Scientist: The site on this SRPBCC family protein from Roseobacteraceae is mostly leucine, proline and phenylalanine, spread over loops, strands and a helix, with arginines at the rim. How does a small helical binder cover that greasy surface and suit its charged edge?

The target is: MQTDNTTEIAAGTDRDFSFTVPTSMPDRIWYLWTTPSTWGRWDTGLRSVSMDGVMKLGSTGRIQPLTGPKTRFTVVLFHPDTSYAFETMLPLARLKVERFFNSDRTAFTHRVSFHGVAAVPFARLFGPAFRKALPPTMRNLNALAAET

The starting minibinder is: MSKKDDKKEEKESFIPAFLRVADDLVRSVEKELRSDGYSPEEIPKKVEKLRKAFEQQFENFFYDD

Here is the predicted structure of the unmutated complex.
Amino acid sequence: MQTDNTTEIAAGTDRDFSFTVPTSMPDRIWYLWTTPSTWGRWDTGLRSVSMDGVMKLGSTGRIQPLTGPKTRFTVVLFHPDTSYAFETMLPLARLKVERFFNSDRTAFTHRVSFHGVAAVPFARLFGPAFRKALPPTMRNLNALAAET
Amino acid sequence: MSKKDDKKEEKESFIPAFLRVADDLVRSVEKELRSDGYSPEEIPKKVEKLRKAFEQQFENFFYDD
């Protein structure tokens, strides 16, 4: 049992996909997850992210990708030390990102999904690239969590 | 296009892709409406309403500060 294939799990389709990575540093993952100003340090597709105040249910923020228009997001689920989710609006669609630990906090999952009447064409446009980028993004996050 | 307004240039580079999304959405809905038995007179009004809704949200998406 020596390959990453037995400890990392990919699932889903371009419209609704996830990736799971083992971690030994769950408190550091939680900090990096819930501090949007750090997102550019581990998600190489982002230039900057900001949020007013401490993350909680209903918090809003702004994402500036390296390529693409600035977007706003809203936290729609927040369970301290366990899970959260945010949504960003697209024309006639929503992009939802969920981030959560398994029950013993030994692994974490990012799930990305498209919703709304335009979900299918937006997933066709953005899904393949987002899905391909998700594993390296999460490995960066895990590595950053381990640095200190 | 080569002005030093990176924010406008970055947003505008995605406009063709979003317009293709609108076209794909409209084509998909037209096909569904025909399959459901809507008349040739009804379908253009329904898809025009849908396209206008997309365009309004598209403008809001690209003009946010």
């Amino acid at each position: 049992m020596q390959t990453d294939n037995t400890t990392e799990i990919a699932a889903g389709t371009d419209r609704d996909f996830s990736f799971t990575v083992p971690t030994s540093m769950p408190d550091r993952i939680w900090y990096l997850w819930t501090t949007p100003s750090t997102w550019g340090r581990w998600d190489t597709g982002l230039r900057s992210v900001s949020m007013d105040g401490v993350m909680k249910l209903g918090s809003t923020g702004r994402i500036q990708p390296l390529t693409g228009p600035k977007t706003r997001f809203t936290v729609v689920l927040f369970h301290p030390d366990t899970s959260y989710a945010f949504e960003t609006m697209l024309p006639l669609a929503r992009l939802k990102v969920e981030r959560f630990f398994n029950s013993d906090r030994t692994a974490f999952t990012h799930r990305v999904s498209f919703h709304g009447v335009a979900a299918v064409p937006f997933a066709r446009l953005f899904g393949p690239a987002f899905r391909k980028a998700l594993p390296p993004t999460m490995r960066n996050l895990n590595a950053l969590a381990a640095e200190t | 296009m080569s002005k030093k307004d990176d924010k406008k240039e970055e947003k505008e580079s995605f406009i063709p892709a979003f317009l293709r999304v609108a076209d794909d959405l409209v084509r998909s809905v037209e096909k569904e409406l025909r399959s459901d038995g809507y008349s040739p007179e009804e379908i253009p009004k329904k898809v025009e309403k849908l396209r206008k809704a997309f365009e309004q949200q598209f403008e809001n998406f690209f003009y946010d500060d």

Colleague: Its first helix lies against the target's Thr67–Pro69 loop and Pro121–Phe126 helix, and its second against Pro69 and Leu90–Leu92. All structures and binding effects here are computed, not measured.

Scientist: The starting design is the current lead. Binder Glu10 forms a salt bridge with target Arg47, Phe54 rests on Pro91, Leu92 and Phe122, and Phe62 on Pro69. Any binding penalty from E10F+F54R+F62I?

Colleague: Yes, a large predicted penalty. The mutant has no reliable placement on the target. Putting a charged arginine into a nonpolar patch is my main suspect, though the changes can't be separated.

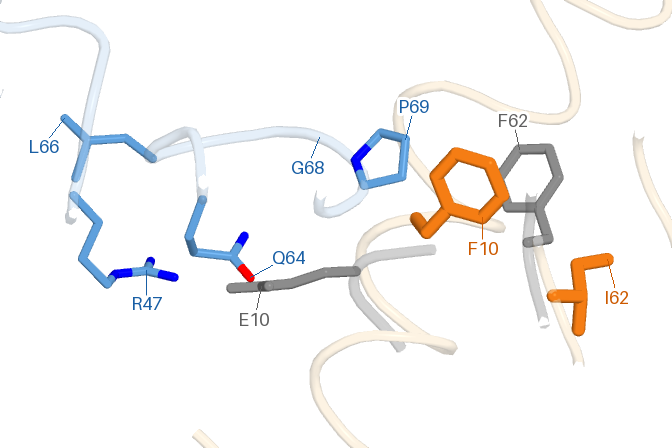
E10F and F62I, overlaid on the lead's pose near target Arg47 and Pro69, with old side chains gray, new ones orange and target residues blue. In every panel, a dashed line is a polar contact in that particular model; the text goes by what most predictions agree on, which may be fewer bonds.

Scientist: Binder Phe14 covers the target's Thr67–Pro69 loop and Phe126, while Phe61 meets Pro69, Thr71, Leu90 and Pro91. Is F14M+F54L+F61L likely to gain or lose affinity?

Colleague: Likely to lose a great deal, with no convincing complex predicted. The replacements are all hydrophobic, so the size and flatness of the rings may matter too.

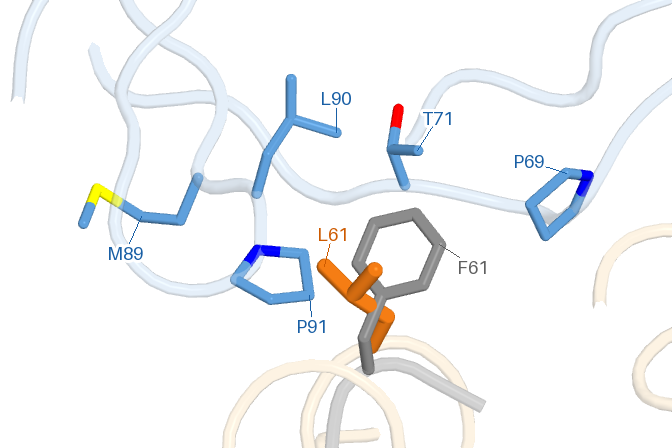
F61L, overlaid on the lead's pose beside target Pro69, Thr71, Leu90 and Pro91.

Scientist: Binder Phe58 only grazes target Pro91, and the backbone of Asp65 hydrogen-bonds to Arg72. Should I expect F14T+F58Q+D65Q to boost binding?

Colleague: No, expect a steep decline, and the binding position is uncertain. Phe14 has the broadest contacts of the residues replaced, so its loss plausibly contributes.

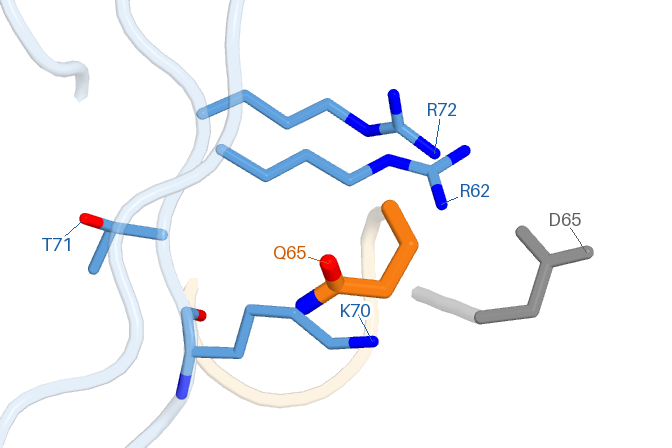
D65Q, overlaid on the lead's pose near target Arg62, Lys70 and Arg72.

Scientist: Binder Phe18 sits among target Leu90, Pro91, Phe122 and Phe126, while Asp64 has no lasting contact. What would you expect from F14Y+F18I+D64Y?

Colleague: Weaker binding, probably. Tyr14 keeps target Gly68 and Pro69 but loses Thr67 and Phe126, and Ile18 no longer reaches Leu90 or Pro91. Tyr64 picks up Pro69, while binder Phe61 trades it for Met89. The thinner central packing seems to outweigh the additions.

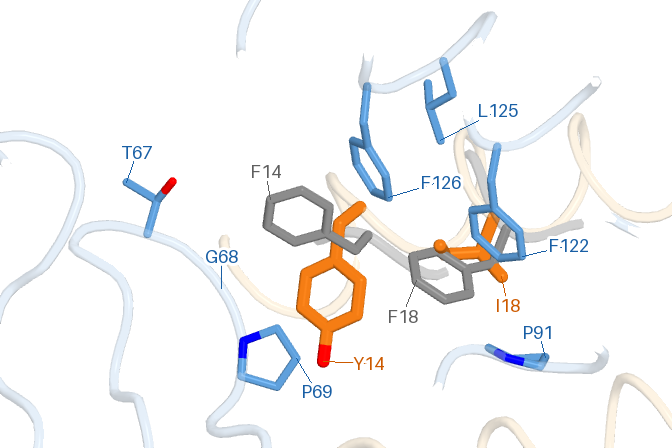
F18I and F14Y, with the target's Thr67–Pro69 loop, Pro91, Phe122 and Phe126.

Scientist: Back to binder Phe14, on that loop, and Phe54, on target Pro91, Leu92 and Phe122. In the model, does F14L+F54V tighten or loosen the complex?

Colleague: It loosens the modelled complex greatly, leaving no dependable arrangement. Smaller aliphatic side chains probably leave gaps where one or both rings lay.

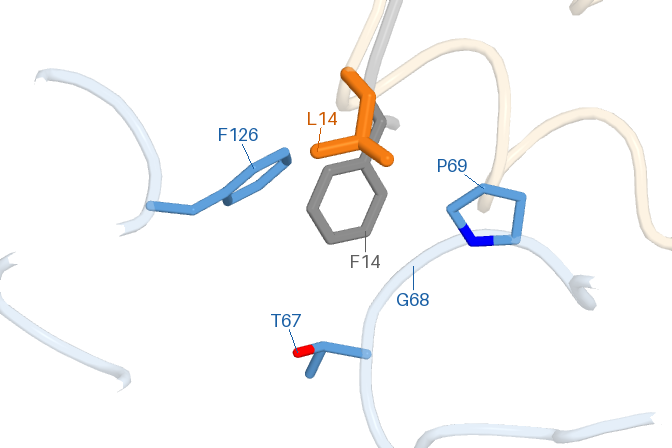
F14L beside target Thr67, Gly68, Pro69 and Phe126.

Scientist: Binder Ala17 touches target Leu125, Ala53 touches Leu92, and Phe18 sits between those patches. Any binding penalty from A17G+F18A+A53K?

Colleague: Yes, a heavy predicted one. Ala18 loses its hold, Gly17 only brushes Leu125, and binder Phe14 slips off Thr67 and Gly68. Lys53 still meets Leu92, though Gln57 no longer packs there, and binder Asp24 gains target Pro121 and Arg124. A hollow center is the likely trouble, perhaps compounded by glycine weakening the helix.

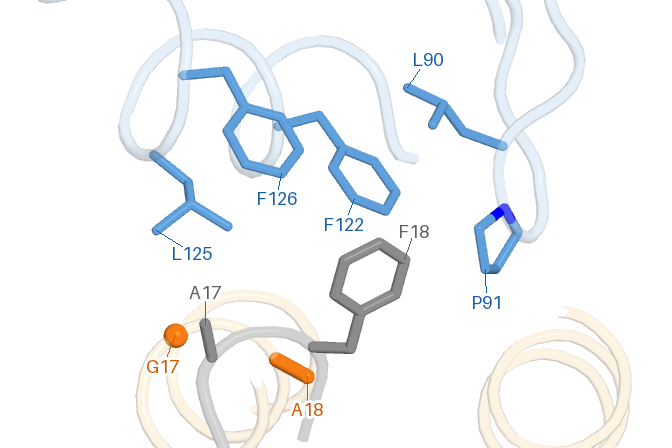
F18A and A17G, with target Leu90, Pro91, Phe122, Leu125 and Phe126.

Scientist: Take that central Phe18 again, with binder Phe62, which lies on target Pro69. Is F18G+F62Q likely to gain or lose affinity?

Colleague: Likely to lose heavily, and the prediction finds no clear fit. Glycine removes the central side chain altogether and glutamine makes an edge contact polar. Either could contribute.

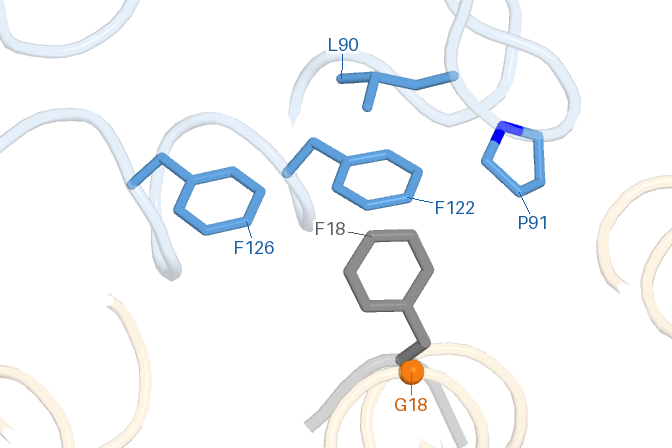
F18G, overlaid on the lead's pose among target Leu90, Pro91, Phe122 and Phe126.

Scientist: Binder Glu10 pairs with target Arg47, and Phe58 skims Pro91. Should I expect E10I+F58Q to boost binding?

Colleague: Yes, a boost is likely, and this becomes the current lead. Ile10 lightly touches target Gly68, Gln58 settles against Pro91, and binder Asp24 gains a salt bridge with Arg124. The Arg47 pairing seems dispensable, perhaps because exposed ion pairs compete with water. Neither change can claim the gain alone, but F58Q now looks an unlikely sole cause of the earlier decline.

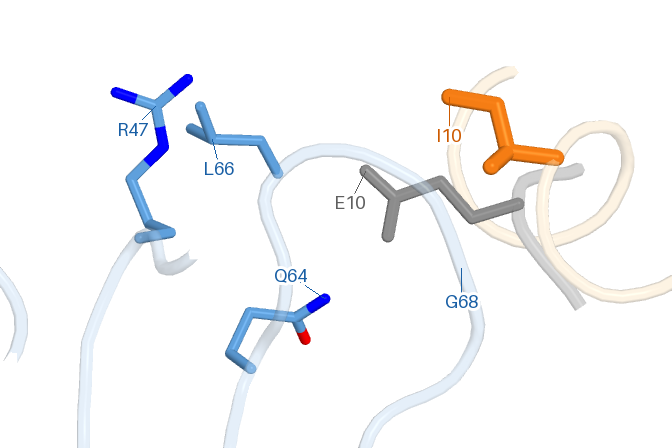
E10I near target Arg47, Gln64, Leu66 and Gly68.

Scientist: In this lead, binder Phe14 still spans the target's loop and Phe126, and Asp24 pairs with Arg124. What would you expect from F14T+D24E?

Colleague: Expect weaker binding. Thr14 scarcely reaches Gly68 and Pro69, and Glu24 only skims Pro121, Arg124 and Leu125. Binder Ala17 and Phe18 leave Leu125, with Ala17 moving to Phe126. I infer that the helix shifts without the ring's support.

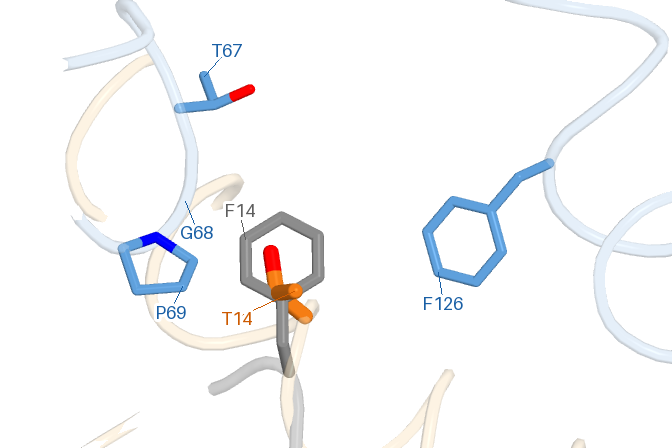
F14T with target Thr67, Gly68, Pro69 and Phe126.

Scientist: Binder Ala22 and Glu55 have no regular target partner, while Asp24 has Arg124. Does A22L+D24E+E55L tighten or loosen the modelled complex?

Colleague: It tightens it in the prediction, and becomes the current lead. Glu24 keeps the salt bridge and also lies against target Pro121, though binder Gln57 and Gln58 lose packing on Leu92 and Pro91 respectively. Neither new leucine engages the target. They might stabilize the binder's helices, but the contacts don't settle the cause.

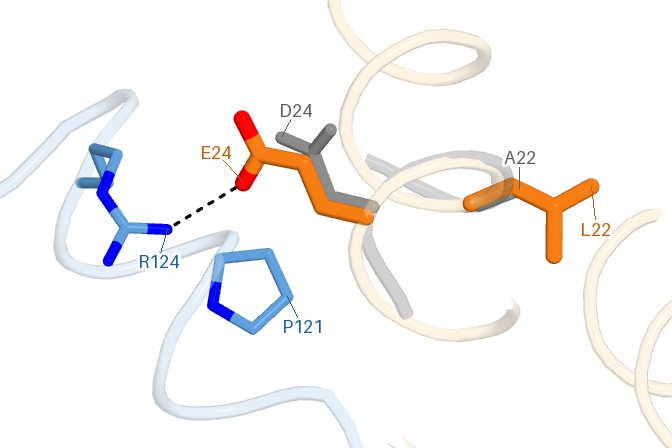
D24E and A22L, with target Pro121 and Arg124.

Scientist: Binder Phe14 now touches target Thr67, Gly68 and Phe126, and Asp65's backbone hydrogen-bonds to Arg62 and Arg72. Any binding penalty from F14T+D65N?

Colleague: Yes, a penalty is predicted. Thr14 reaches only Pro69, and binder Ala17 and Phe18 again leave Leu125. Asn65 moves to target Lys70, bonding to its backbone, while binder Asp64 hydrogen-bonds to Arg72 and Gln57 regains Leu92. Those contacts apparently can't compensate for the disturbed first helix.

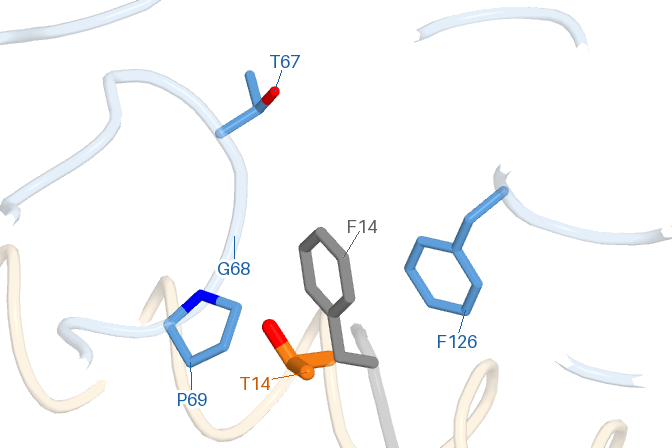
F14T alongside the target's Thr67–Pro69 loop and Phe126.

Scientist: Binder Lys8 makes no steady contact, and Phe14 has those same partners. Is K8E+F14T likely to gain or lose affinity?

Colleague: Likely to lose it. Neither Glu8 nor Thr14 engages the target. Binder Ala17 and Phe18 lose Leu125, Glu24 loses Pro121, and Ala17 and Val21 now meet Phe126. With position 8 outside the interface, this points more directly to the missing ring.

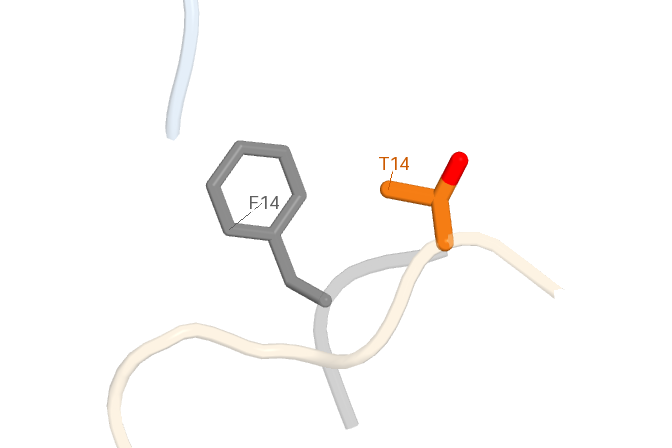
F14T, with the old binder overlaid on the new pose and no target residue near enough to draw.

Scientist: Binder Ile43 is off the interface, unlike Phe14 on the loop and Asp65 by the arginines. Should I expect F14T+I43V+D65N to boost binding?

Colleague: No, expect a decline. Val43 stays clear, Thr14 meets only Pro69, and Asn65 touches target Lys70 and Thr71 and bonds to Arg72's backbone. Binder Gln57 regains Leu92, but Phe61 loses Leu90, and the Leu125 contacts of Ala17 and Phe18 go again. Threonine is probably too short here.

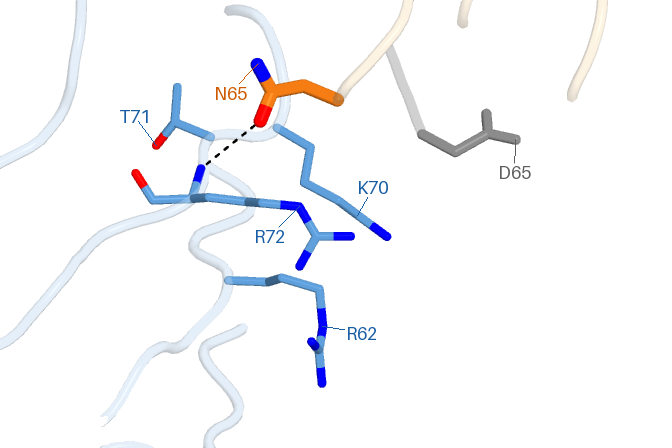
D65N among target Arg62, Lys70, Thr71 and Arg72.

Scientist: Binder Glu24 meets target Pro121 and Arg124, and Asp65 bonds to Arg62 and Arg72. What would you expect from E24D+D65I?

Colleague: Roughly unchanged predicted binding, so the lead stays. Asp24 keeps the salt bridge without Pro121, and Ile65 has no lasting contact. Unless the effects cancel, either acid serves at 24 and the terminal hydrogen bonds add little. That also casts doubt on D24E as the source of the earlier gain.

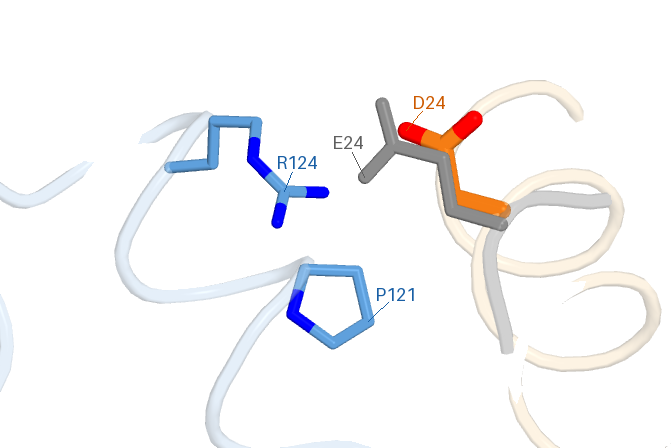
E24D beside target Pro121 and Arg124.

Scientist: Binder Val21 nestles against target Pro121, Phe122 and Leu125, while Lys52 has no steady partner. Does V21P+K52R tighten or loosen the modelled complex?

Colleague: It loosens it sharply, with no trustworthy fit predicted. Proline lacks the backbone NH that a helix needs, so it probably distorts this contact face. Lysine to arginine is a much milder swap.

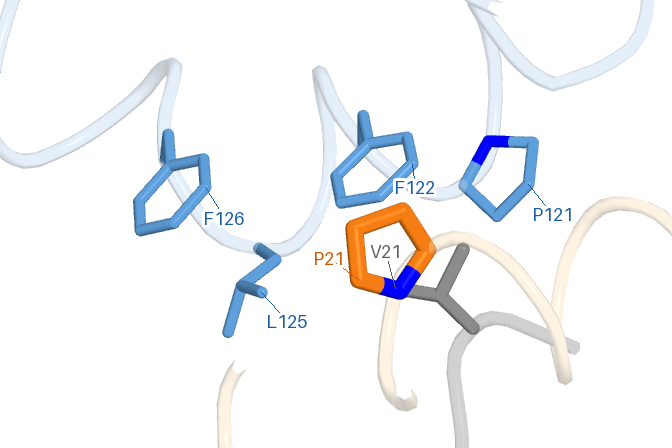
V21P, overlaid on the lead's pose near target Pro121, Phe122, Leu125 and Phe126.

Scientist: Binder Leu50 lies against target Leu92, and Phe62 against Pro69. Any binding penalty from L50D+F62I?

Colleague: Yes, a severe predicted penalty, and no position on the target is convincing. Burying aspartate against leucine would strip water from an unpaired charge. F62I may contribute too, as it never appears alone.

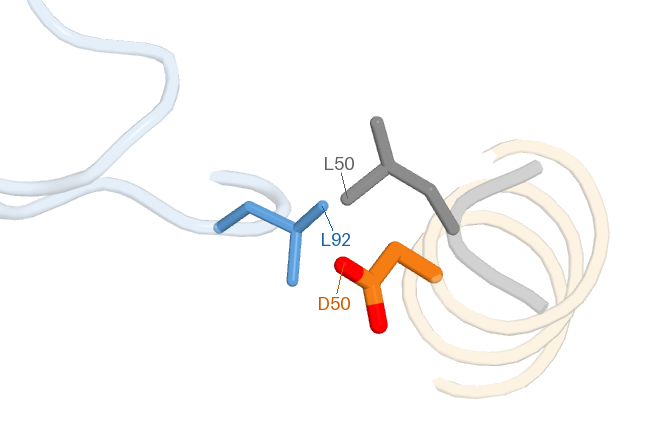
L50D, overlaid on the lead's pose beside target Leu92.

Scientist: Binder Asp5 has no regular contact, Phe14 touches target Thr67, Gly68 and Phe126, and Asp65 meets Arg62 and Arg72. Is D5E+F14T+D65N likely to gain or lose affinity?

Colleague: Likely to lose it. Glu5 stays away, Thr14 touches Pro69, and Asn65 touches Lys70. Binder Gln57 recovers Leu92, but Ala17 and Phe18 lose Leu125 once more, which again suggests that Phe14 positions the helix.

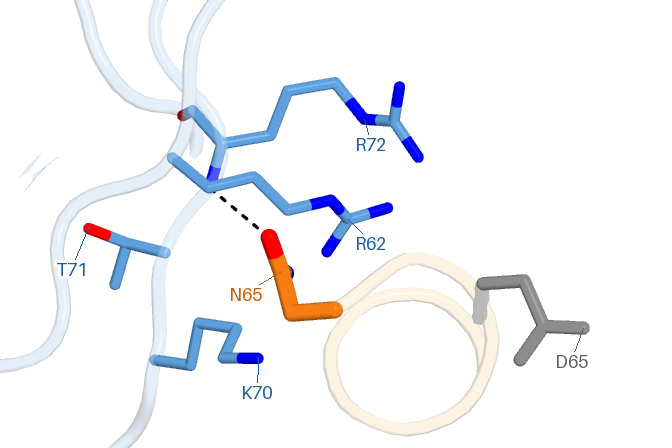
D65N, with the old binder overlaid on the new pose near target Arg62, Lys70 and Arg72.

Scientist: Which design comes out best overall?

Colleague: The current lead, carrying E10I+A22L+D24E+E55L+F58Q. Its predicted binding is far better than the starting design's, and its modelled interface is well defined.

Its sequence is: MSKKDDKKEIKESFIPAFLRVLDELVRSVEKELRSDGYSPEEIPKKVEKLRKAFLQQQENFFYDD

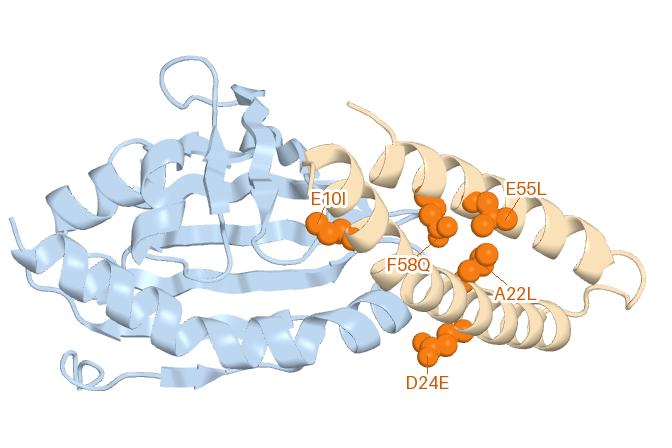
The whole final complex, with the target pale blue, the binder pale orange and side chains that differ from the start as orange spheres.

Scientist: So what does this target want from a binder?

Colleague: The predictions favor a broad aromatic face on intact helices. Binder Phe14 covers target Thr67, Gly68 and Phe126, Phe18 fills the center by Pro91, Phe122, Leu125 and Phe126, and Phe54 meets Pro91, Leu92 and Phe122. Phe61 and Phe62 cover Pro69. The case is most consistent for Phe14, although no change is examined alone.

Around those rings, the favored design has nonpolar binder residues at 10, 17, 21, 25 and 50, Gln57 bonding to target Leu92's backbone, and an acid at 24 facing Arg124. It accepts glutamine at 58 and leucines at 22 and 55, while position 65 looks tolerant. The predictions argue against shrinking the central rings, putting charges at 50 or 54, and placing glycine or proline along the first helix's contact face.